# Shaping a nanobody to a mannose transporter subunit

A leucine at the end of a helix is the landmark of this site: the starting nanobody surrounds its side chain and hydrogen-bonds to its backbone. The target is PTS mannose transporter subunit IID from Enterococcus florum, or possibly one domain of it.

Target sequence: MNIIMMAHGTLANSLLKSTKMILGPIDNRVQAIDFGANESLEQLSNKLEKQLNKEMNLIFCDLKGGTPFNTAYLLRQKYPIKIVCGMNLGMLLEYFMHALSNDELPSLAIAKDAGIKAIEVFDLD

Starting nanobody: QVQLVESGGGLVQAEGSLRLSCLVSGDIPRIYTMGWYRQAPGKQREFVARILGPGAIAYADSVRGRFTISKDNSKKTLYLQMGSLQPEDTAVYYCRLVSYGEYWGQGTQVTVSS

Structure prediction before any mutation:
Amino acid sequence: MNIIMMAHGTLANSLLKSTKMILGPIDNRVQAIDFGANESLEQLSNKLEKQLNKEMNLIFCDLKGGTPFNTAYLLRQKYPIKIVCGMNLGMLLEYFMHALSNDELPSLAIAKDAGIKAIEVFDLD
Amino acid sequence: QVQLVESGGGLVQAEGSLRLSCLVSGDIPRIYTMGWYRQAPGKQREFVARILGPGAIAYADSVRGRFTISKDNSKKTLYLQMGSLQPEDTAVYYCRLVSYGEYWGQGTQVTVSS
């Protein structure tokens, strides 16, 4: 099992840092890849491919249709990849709690449900 | 309001054992992680062990094989069984819990004499 977080700017590494702050140490199979403003698509693709293996790769992205997403999508031709878009801290906390506590990957529905539940408006009038 | 109270610290001879307890009081709707950290005089607080809510355990390399973390949900208590204690294990041991907030206990002193 291989988990990769990939996003614009420093978001992926920052989310991983926050996740580690909350959960404590995390398995070294969880990696973060930043997409910098001055990086080419080839540079990003090369960084991602170095982290992929022939077993299932789960990739969390920030935006559907963004460069990180599109790069992962194209590499599906060469590697087994599943993609989850719209990652937020609530999604990652819930999914990683279960993924690190079990030998099998949890359902991606857990990630989706947690990400949605983490979004709430507090109208305090 | 969540409170954490550590107990079980004390003075022990090298190669000895201690069991630390951390009693959790208050309303705890969801626990992401519970764990133990320690701080020796003049050093930074360092990670010792943690249990995630669903049960995954991690240890610092320096204590792996010697310490065992566990919890008892019915007693709302986190434990650290410390075996084969050495003088370098001397520190204040802190209990940590993360739910919707982050909580720390006041710590319990463990002193290992040679």

All structures and binding effects here are computed, and only experiments could confirm them. Numbering is sequential along each chain, without an antibody numbering scheme.

That leucine, target Leu23, belongs to a greasy patch with Ile22, Leu93, Met97 and Leu100, bordered by Glu94, Ser101 and a loop carrying Pro25. Each design edits the parent, the best binder so far.

## Design 1: T33F and R96N

What follows from an aromatic ring in CDR1 and a short amide in CDR3?

Prediction: binding is weaker. In the parent, binder Thr33 rests against target Leu23, and binder Arg96 hydrogen-bonds to the backbone of target Met21. The variant has no reliable pose, but phenylalanine may crowd the leucine, and asparagine may not reach the backbone.

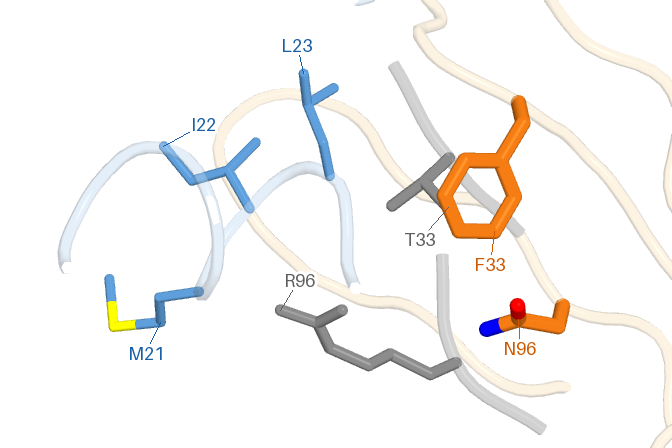
T33F and R96N beside target Met21, Ile22 and Leu23, with old side chains gray, new ones orange and target residues blue. The close-ups each come from a single predicted structure, whose polar contacts are dashed; the discussion ignores those that don't recur across predictions.

## Design 2: I31G and R96K

Can lysine stand in for arginine while CDR1 loses a side chain?

Prediction: the design scores below the parent. Binder Ile31 only grazes target Met97, and the new pose is uncertain. Lysine keeps the charge but lacks arginine's spread of hydrogen-bond donors, which may matter at the backbone of target Met21. Glycine could also loosen CDR1.

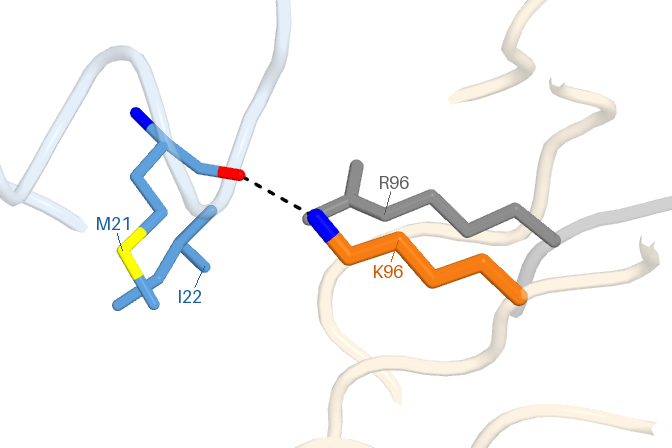
R96K near target Met21 and Ile22.

## Design 3: A56H and R96I

How do histidine in CDR2 and isoleucine in CDR3 fare?

Prediction: the pair destabilizes the complex. Binder Ala56 sits against target Leu100 and Ser101, bonding to the serine through its backbone. No dependable pose emerges. Histidine may be too bulky there, and isoleucine's side chain cannot replace the hydrogen bond from binder Arg96.

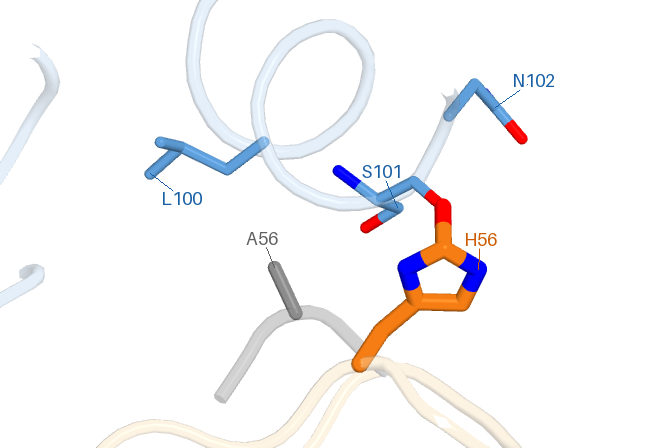
A56H near target Leu100, Ser101 and Asn102.

## Design 4: I31V and V98A

What does trimming a hydrophobic side chain in both CDR1 and CDR3 do?

Prediction: binding is stronger, and this design becomes the parent. Binder Val31 lies against target Glu94 and Met97, where isoleucine only brushed Met97. Binder Ala98, like the valine before it, skims target Ile22. Binder Tyr100 gains target Leu93, while binder Tyr32 loses its packing on target Leu93 and Met97. Smaller side chains may let the loops settle differently, though neither edit can be credited alone.

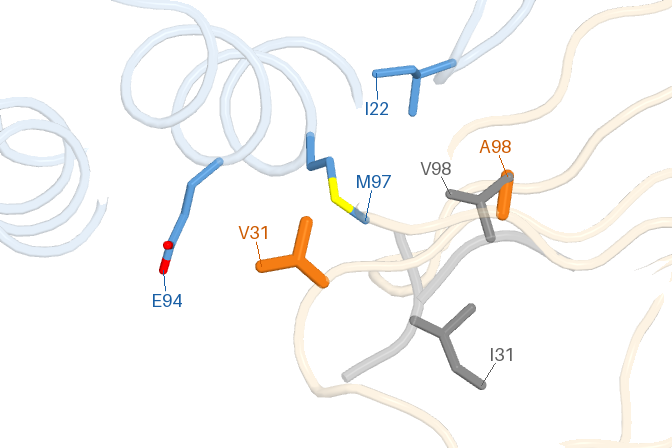
I31V and V98A near target Ile22, Glu94 and Met97, with the old binder laid onto the new pose.

## Design 5: G53L and G55A

What happens when two CDR2 glycines acquire side chains?

Prediction: the design scores far below the parent. Binder Gly53 and Gly55 lightly touch target Met97 and Ser101, respectively. The variant cannot be placed reliably. The turn may need glycine's backbone freedom or lack room for more atoms.

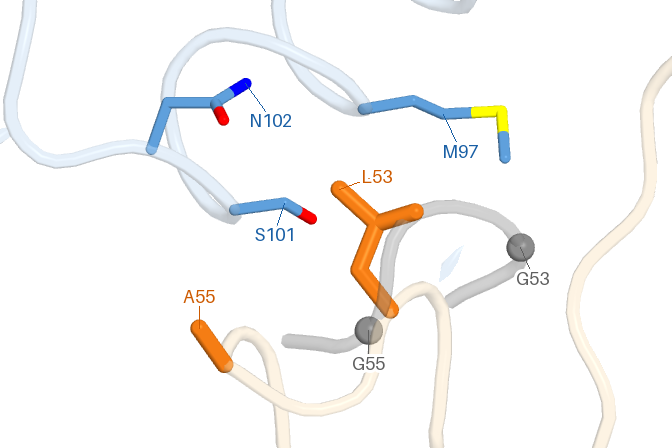
G53L and G55A near target Met97, Ser101 and Asn102, with the variant laid onto the earlier pose.

## Design 6: R30E and G55N

How does a charge reversal in CDR1 combine with an amide in CDR2?

Prediction: binding is much weaker. Binder Arg30 forms a salt bridge with target Glu94, although it also lies near the like-charged target Lys117. The pose is unresolved, but glutamate would plausibly repel Glu94. Asparagine also replaces binder Gly55 beside target Ser101, so the cause may be shared.

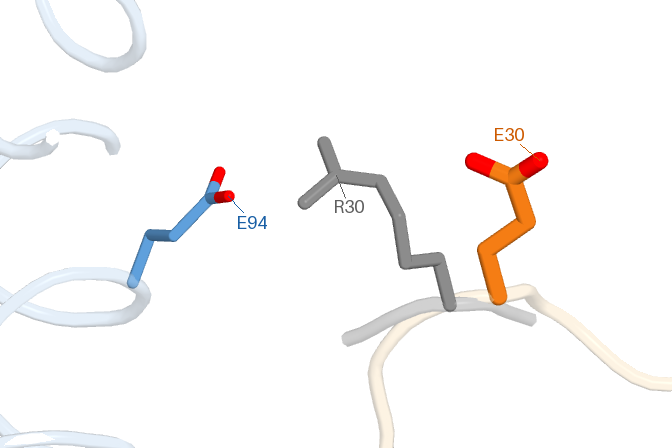
R30E near target Glu94, with the variant laid onto the earlier pose.

## Design 7: Y32K and S99D

What is the effect of new charges in CDR1 and CDR3?

Prediction: they greatly destabilize the complex. In this parent, binder Tyr32 just reaches target Met97, and binder Ser99 just reaches target Ile22. No trustworthy pose results. Both charges would sit by greasy side chains that offer little in return for shedding water.

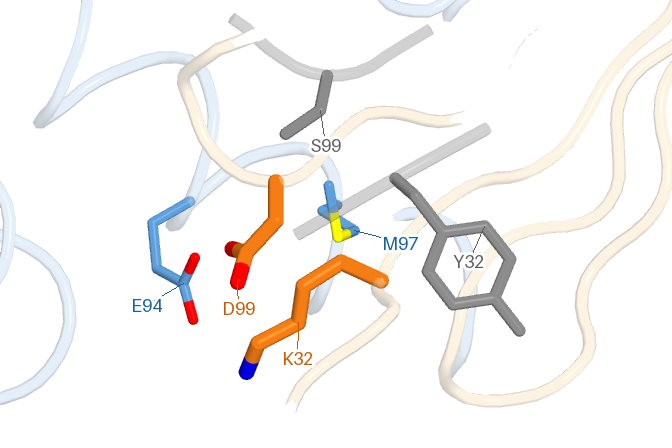
Y32K and S99D near target Glu94 and Met97.

## Design 8: G53L and A56Q

How does CDR2 respond to two larger residues?

Prediction: binding is far weaker. Binder Gly53 borders target Met97, and binder Ala56 nestles against target Leu100 and Ser101. With the new arrangement uncertain, crowding of this turn is a reasonable guess.

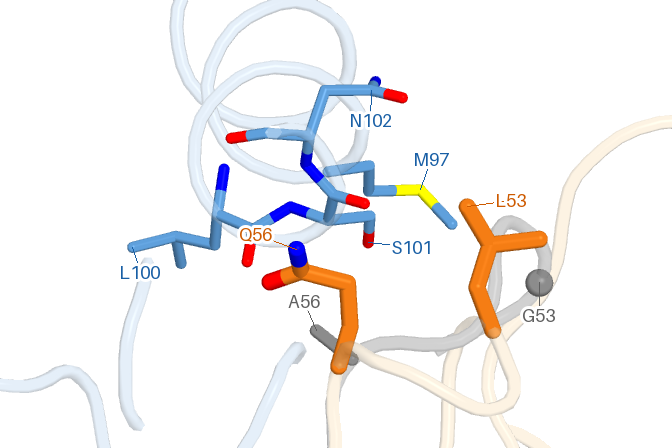
A56Q and G53L near target Met97, Leu100, Ser101 and Asn102, with the variant laid onto the earlier pose.

## Design 9: T33S and I57T

What comes of serine in CDR1 and threonine in CDR2?

Prediction: the design scores above the parent and replaces it. Binder Ser33 keeps threonine's packing on target Leu23 and adds a hydrogen bond to its backbone, perhaps because the hydroxyl turns more freely without a neighboring methyl. Binder Val31 also gains target Leu93. Binder position 57 has no lasting target contact before or after, so its contribution is unknown.

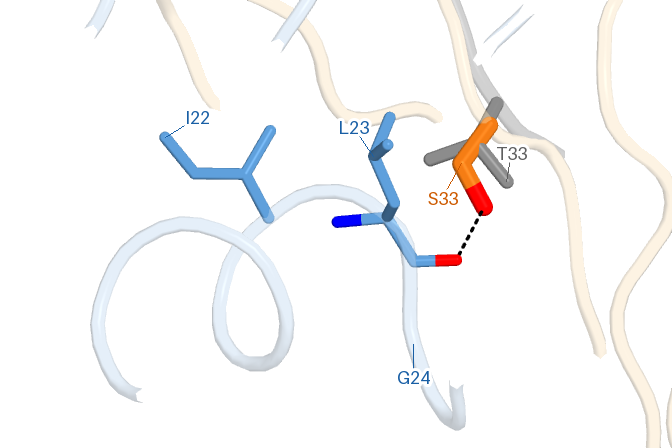
T33S near target Ile22, Leu23 and Gly24.

## Design 10: A56S and A98V

What if one alanine gains a hydroxyl and another returns to valine?

Prediction: the design falls far below the parent. Binder Ala98 now packs against target Ile22, and binder Ala56 still meets target Leu100 and Ser101. The variant's pose is unclear, but either spot may be too snug for extra atoms.

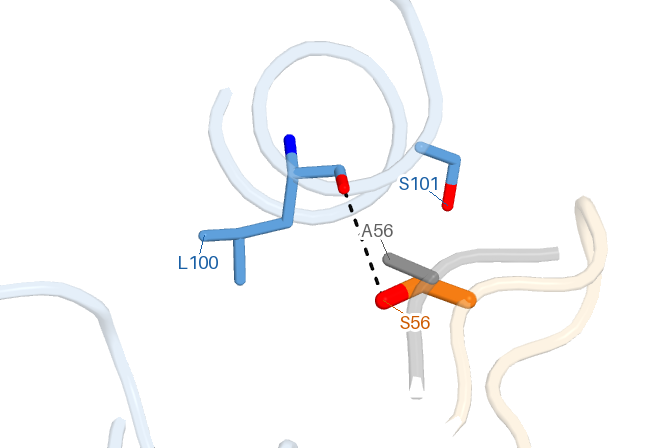
A56S near target Leu100 and Ser101.

## Design 11: P54G and A56V

How does CDR2 take the loss of a ring and the gain of a branch?

Prediction: the edits strongly destabilize the complex. Binder Pro54 lies across target Met97, His98 and Ser101. No firm pose is found. Glycine would give up that surface and proline's rigidity, while valine may crowd target Leu100 and Ser101.

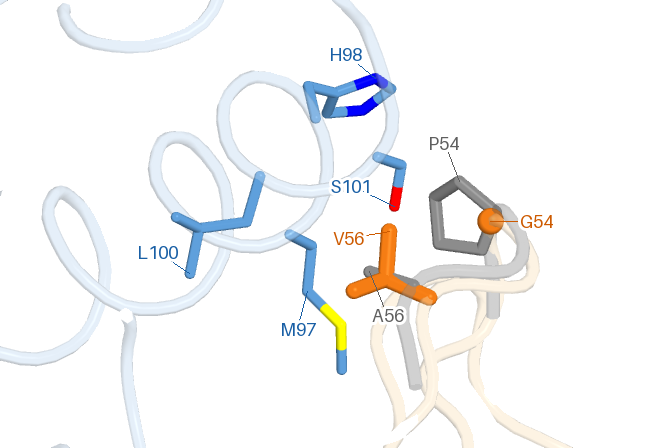
A56V and P54G near target Met97, His98, Leu100 and Ser101.

## Design 12: L52N and G55N

What do two asparagines do in CDR2?

Prediction: binding is much weaker. Binder Leu52 bridges target Leu23, Met97 and Leu100, a setting that should suit a polar amide poorly. Binder Gly55, next to target Ser101, is replaced too, and the uncertain pose leaves the two effects entangled.

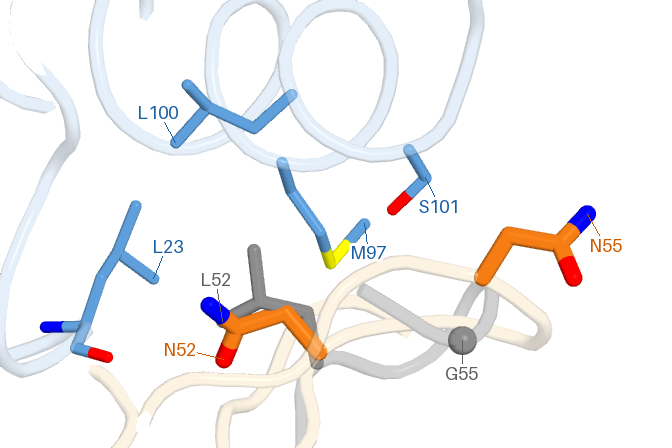
L52N and G55N near target Leu23, Met97, Leu100 and Ser101, with the variant laid onto the earlier pose.

## Design 13: V31L and L52V

Does it matter if a CDR1 valine and a CDR2 leucine trade places?

Prediction: the swap scores below the parent. Binder Val31 packs against target Leu93, Glu94 and Met97, whereas leucine merely grazes Met97. Binder Val52 keeps target Leu23 but loses Met97 and Leu100. The composition is unchanged, so shape and reach probably make the difference.

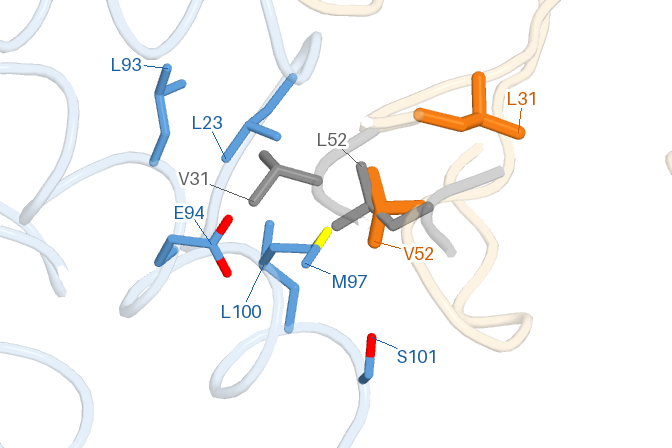
L52V and V31L near target Leu23, Leu93, Glu94, Met97, Leu100 and Ser101.

## Design 14: V31I and S33T

What happens when two CDR1 residues each regain a carbon?

Prediction: binding is weaker. Binder Ile31 keeps target Glu94 and Met97 but misses Leu93. Binder Thr33 still touches target Leu23 but drops the hydrogen bond to its backbone. Either loss could contribute.

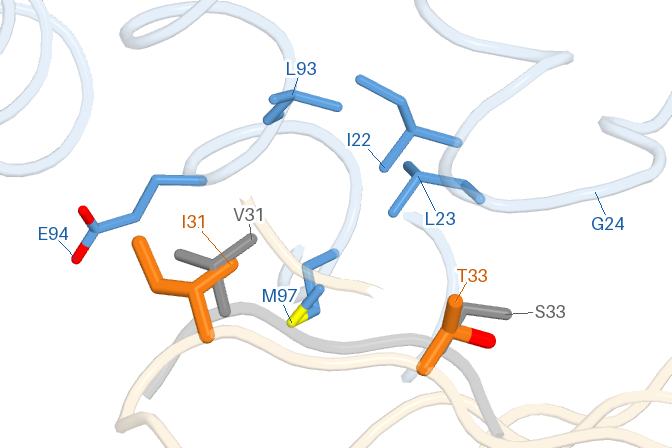
V31I and S33T near target Ile22, Leu23, Gly24, Leu93, Glu94 and Met97.

## Design 15: P29E and A56G

What follows from glutamate in CDR1 and glycine in CDR2?

Prediction: the pair stabilizes the complex, making this the new parent. Binder Gly56 gives up alanine's packing on target Leu100 and Ser101 but keeps the backbone hydrogen bond to Ser101. Neither residue at binder position 29 steadily touches the target. Binder Tyr32 gains target Ile22, Leu23 and Leu93, while binder Val31 loses its packing on target Leu93, Glu94 and Met97. Either edit may have let the loops shift to seat the tyrosine better.

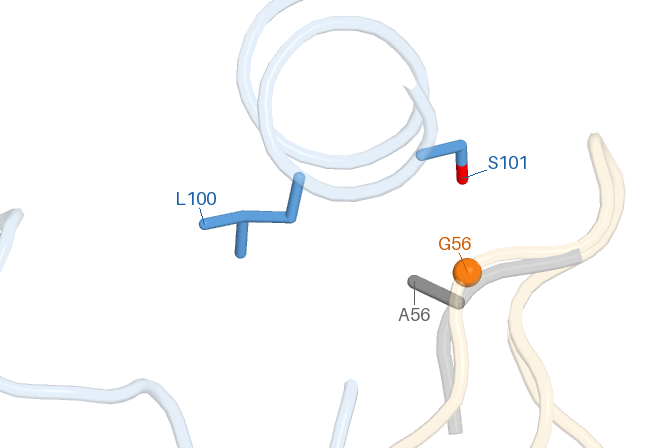
A56G near target Leu100 and Ser101.

## Design 16: V31I and G56A

How does this parent respond to its starting residues at positions 31 and 56?

Prediction: the design scores below the parent. Binder Ile31, like valine, only skims target Met97. Binder Ala56 keeps the hydrogen bond to target Ser101 and adds packing there. These contacts do not explain the decline.

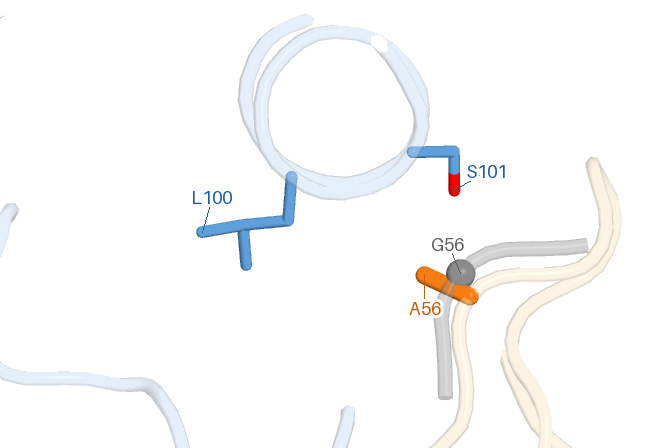
G56A near target Leu100 and Ser101.

## Design 17: L52F and A58G

What if one CDR2 residue grows a ring and another loses its methyl?

Prediction: binding is far weaker. Binder Phe52 meets target Leu23, Met97 and Leu100, as leucine does, and Gly58 loses alanine's faint contact with target Pro25. Binder Arg50 loses its hydrogen bond to the backbone of target Leu23, and binder Pro54 leaves target Ser101. The ring may wedge its neighbors away, or glycine may loosen their support.

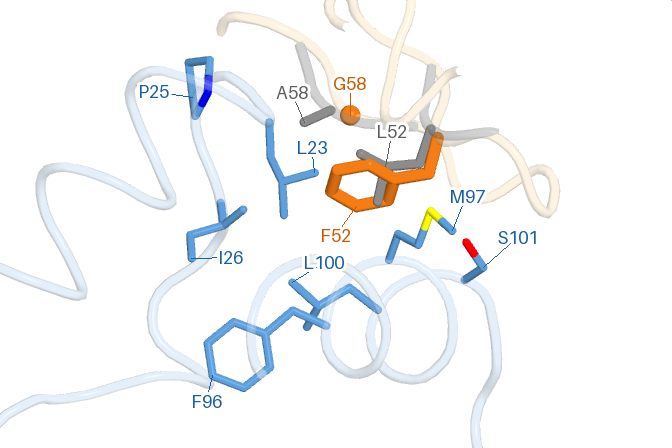
L52F and A58G near target Leu23, Pro25, Ile26, Phe96, Met97, Leu100 and Ser101.

## Design 18: S33T and G56A

What does an extra methyl in both CDR1 and CDR2 do?

Prediction: it destabilizes the complex. This time binder Thr33 retains both packing and the hydrogen bond to target Leu23, and binder Ala56 again keeps its bond and adds packing at target Ser101. The contacts offer no explanation, though G56A is shared with design 16, hinting that glycine suits this turn.

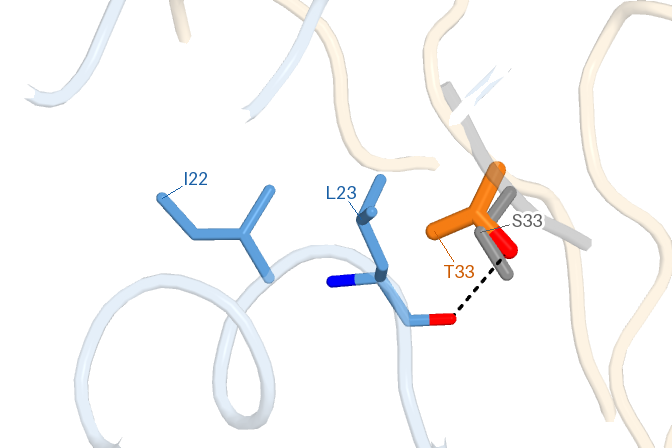
S33T near target Ile22 and Leu23.

## Design 19: Y32G and A98D

What results from removing a CDR1 ring and adding a CDR3 acid?

Prediction: the design scores far below the parent. Binder Tyr32 covers target Ile22, Leu23, Leu93 and Met97, and binder Ala98 adjoins target Ile22. The variant has no convincing pose. Glycine would probably uncover the greasy patch just as aspartate brings a charge to it.

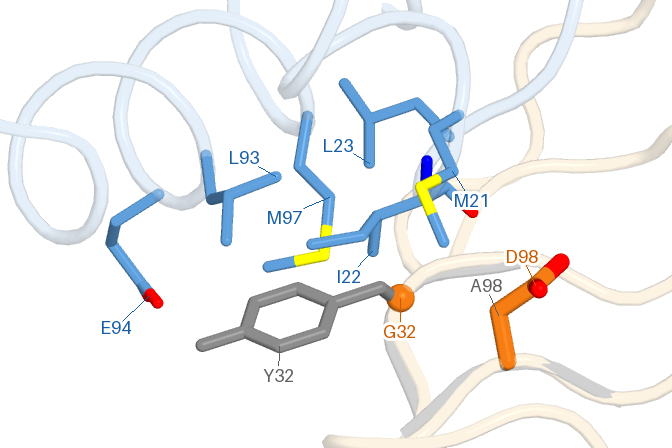
Y32G and A98D near target Met21, Ile22, Leu23, Leu93, Glu94 and Met97, with the variant laid onto the earlier pose.

## The resulting nanobody

Design 15 is the best overall, carrying P29E, I31V, T33S, A56G, I57T and V98A. Its predicted binding is far stronger than the starting nanobody's, and its modelled interface is moderately confident.

Final sequence: QVQLVESGGGLVQAEGSLRLSCLVSGDIERVYSMGWYRQAPGKQREFVARILGPGGTAYADSVRGRFTISKDNSKKTLYLQMGSLQPEDTAVYYCRLASYGEYWGQGTQVTVSS

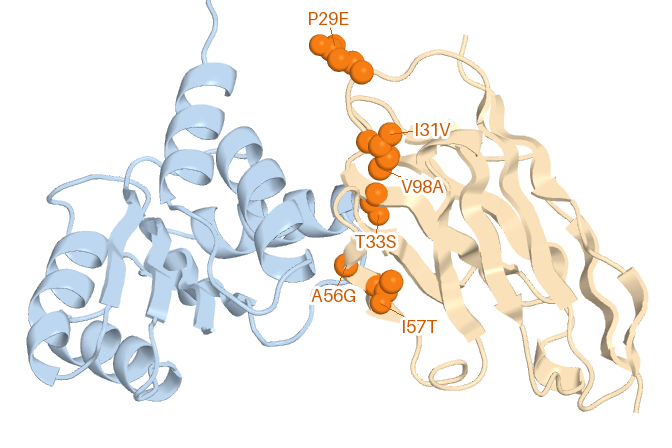
The final complex, with the target pale blue, the binder pale orange and side chains that differ from the start as orange spheres.

## What this target wants

Because every design pairs two edits, single-position preferences remain inferences. The predictions favor well-fitted hydrophobic cover: binder Tyr32 over target Ile22, Leu23, Leu93 and Met97, and binder Leu52 over target Leu23, Met97 and Leu100. Binder Pro54 spans target Met97, His98 and Ser101, while framework Phe47 rests on target Pro25.

They also favor hydrogen-bond donors for the target's exposed backbone: binder Arg96 at target Met21 and Ile22, binder Arg50 at target Leu23 and Pro25, and binder Ser33 at target Leu23. Binder Arg30 supplies a positive partner for target Glu94.

Elsewhere the predictions favor small binder residues: valine at 31, alanine at 98, and glycine at 53, 55 and 56, the last bonding to target Ser101 through its backbone. They disfavor bulk in that CDR2 turn, charges or amides against the greasy patch, and replacement of binder Arg30 or Arg96.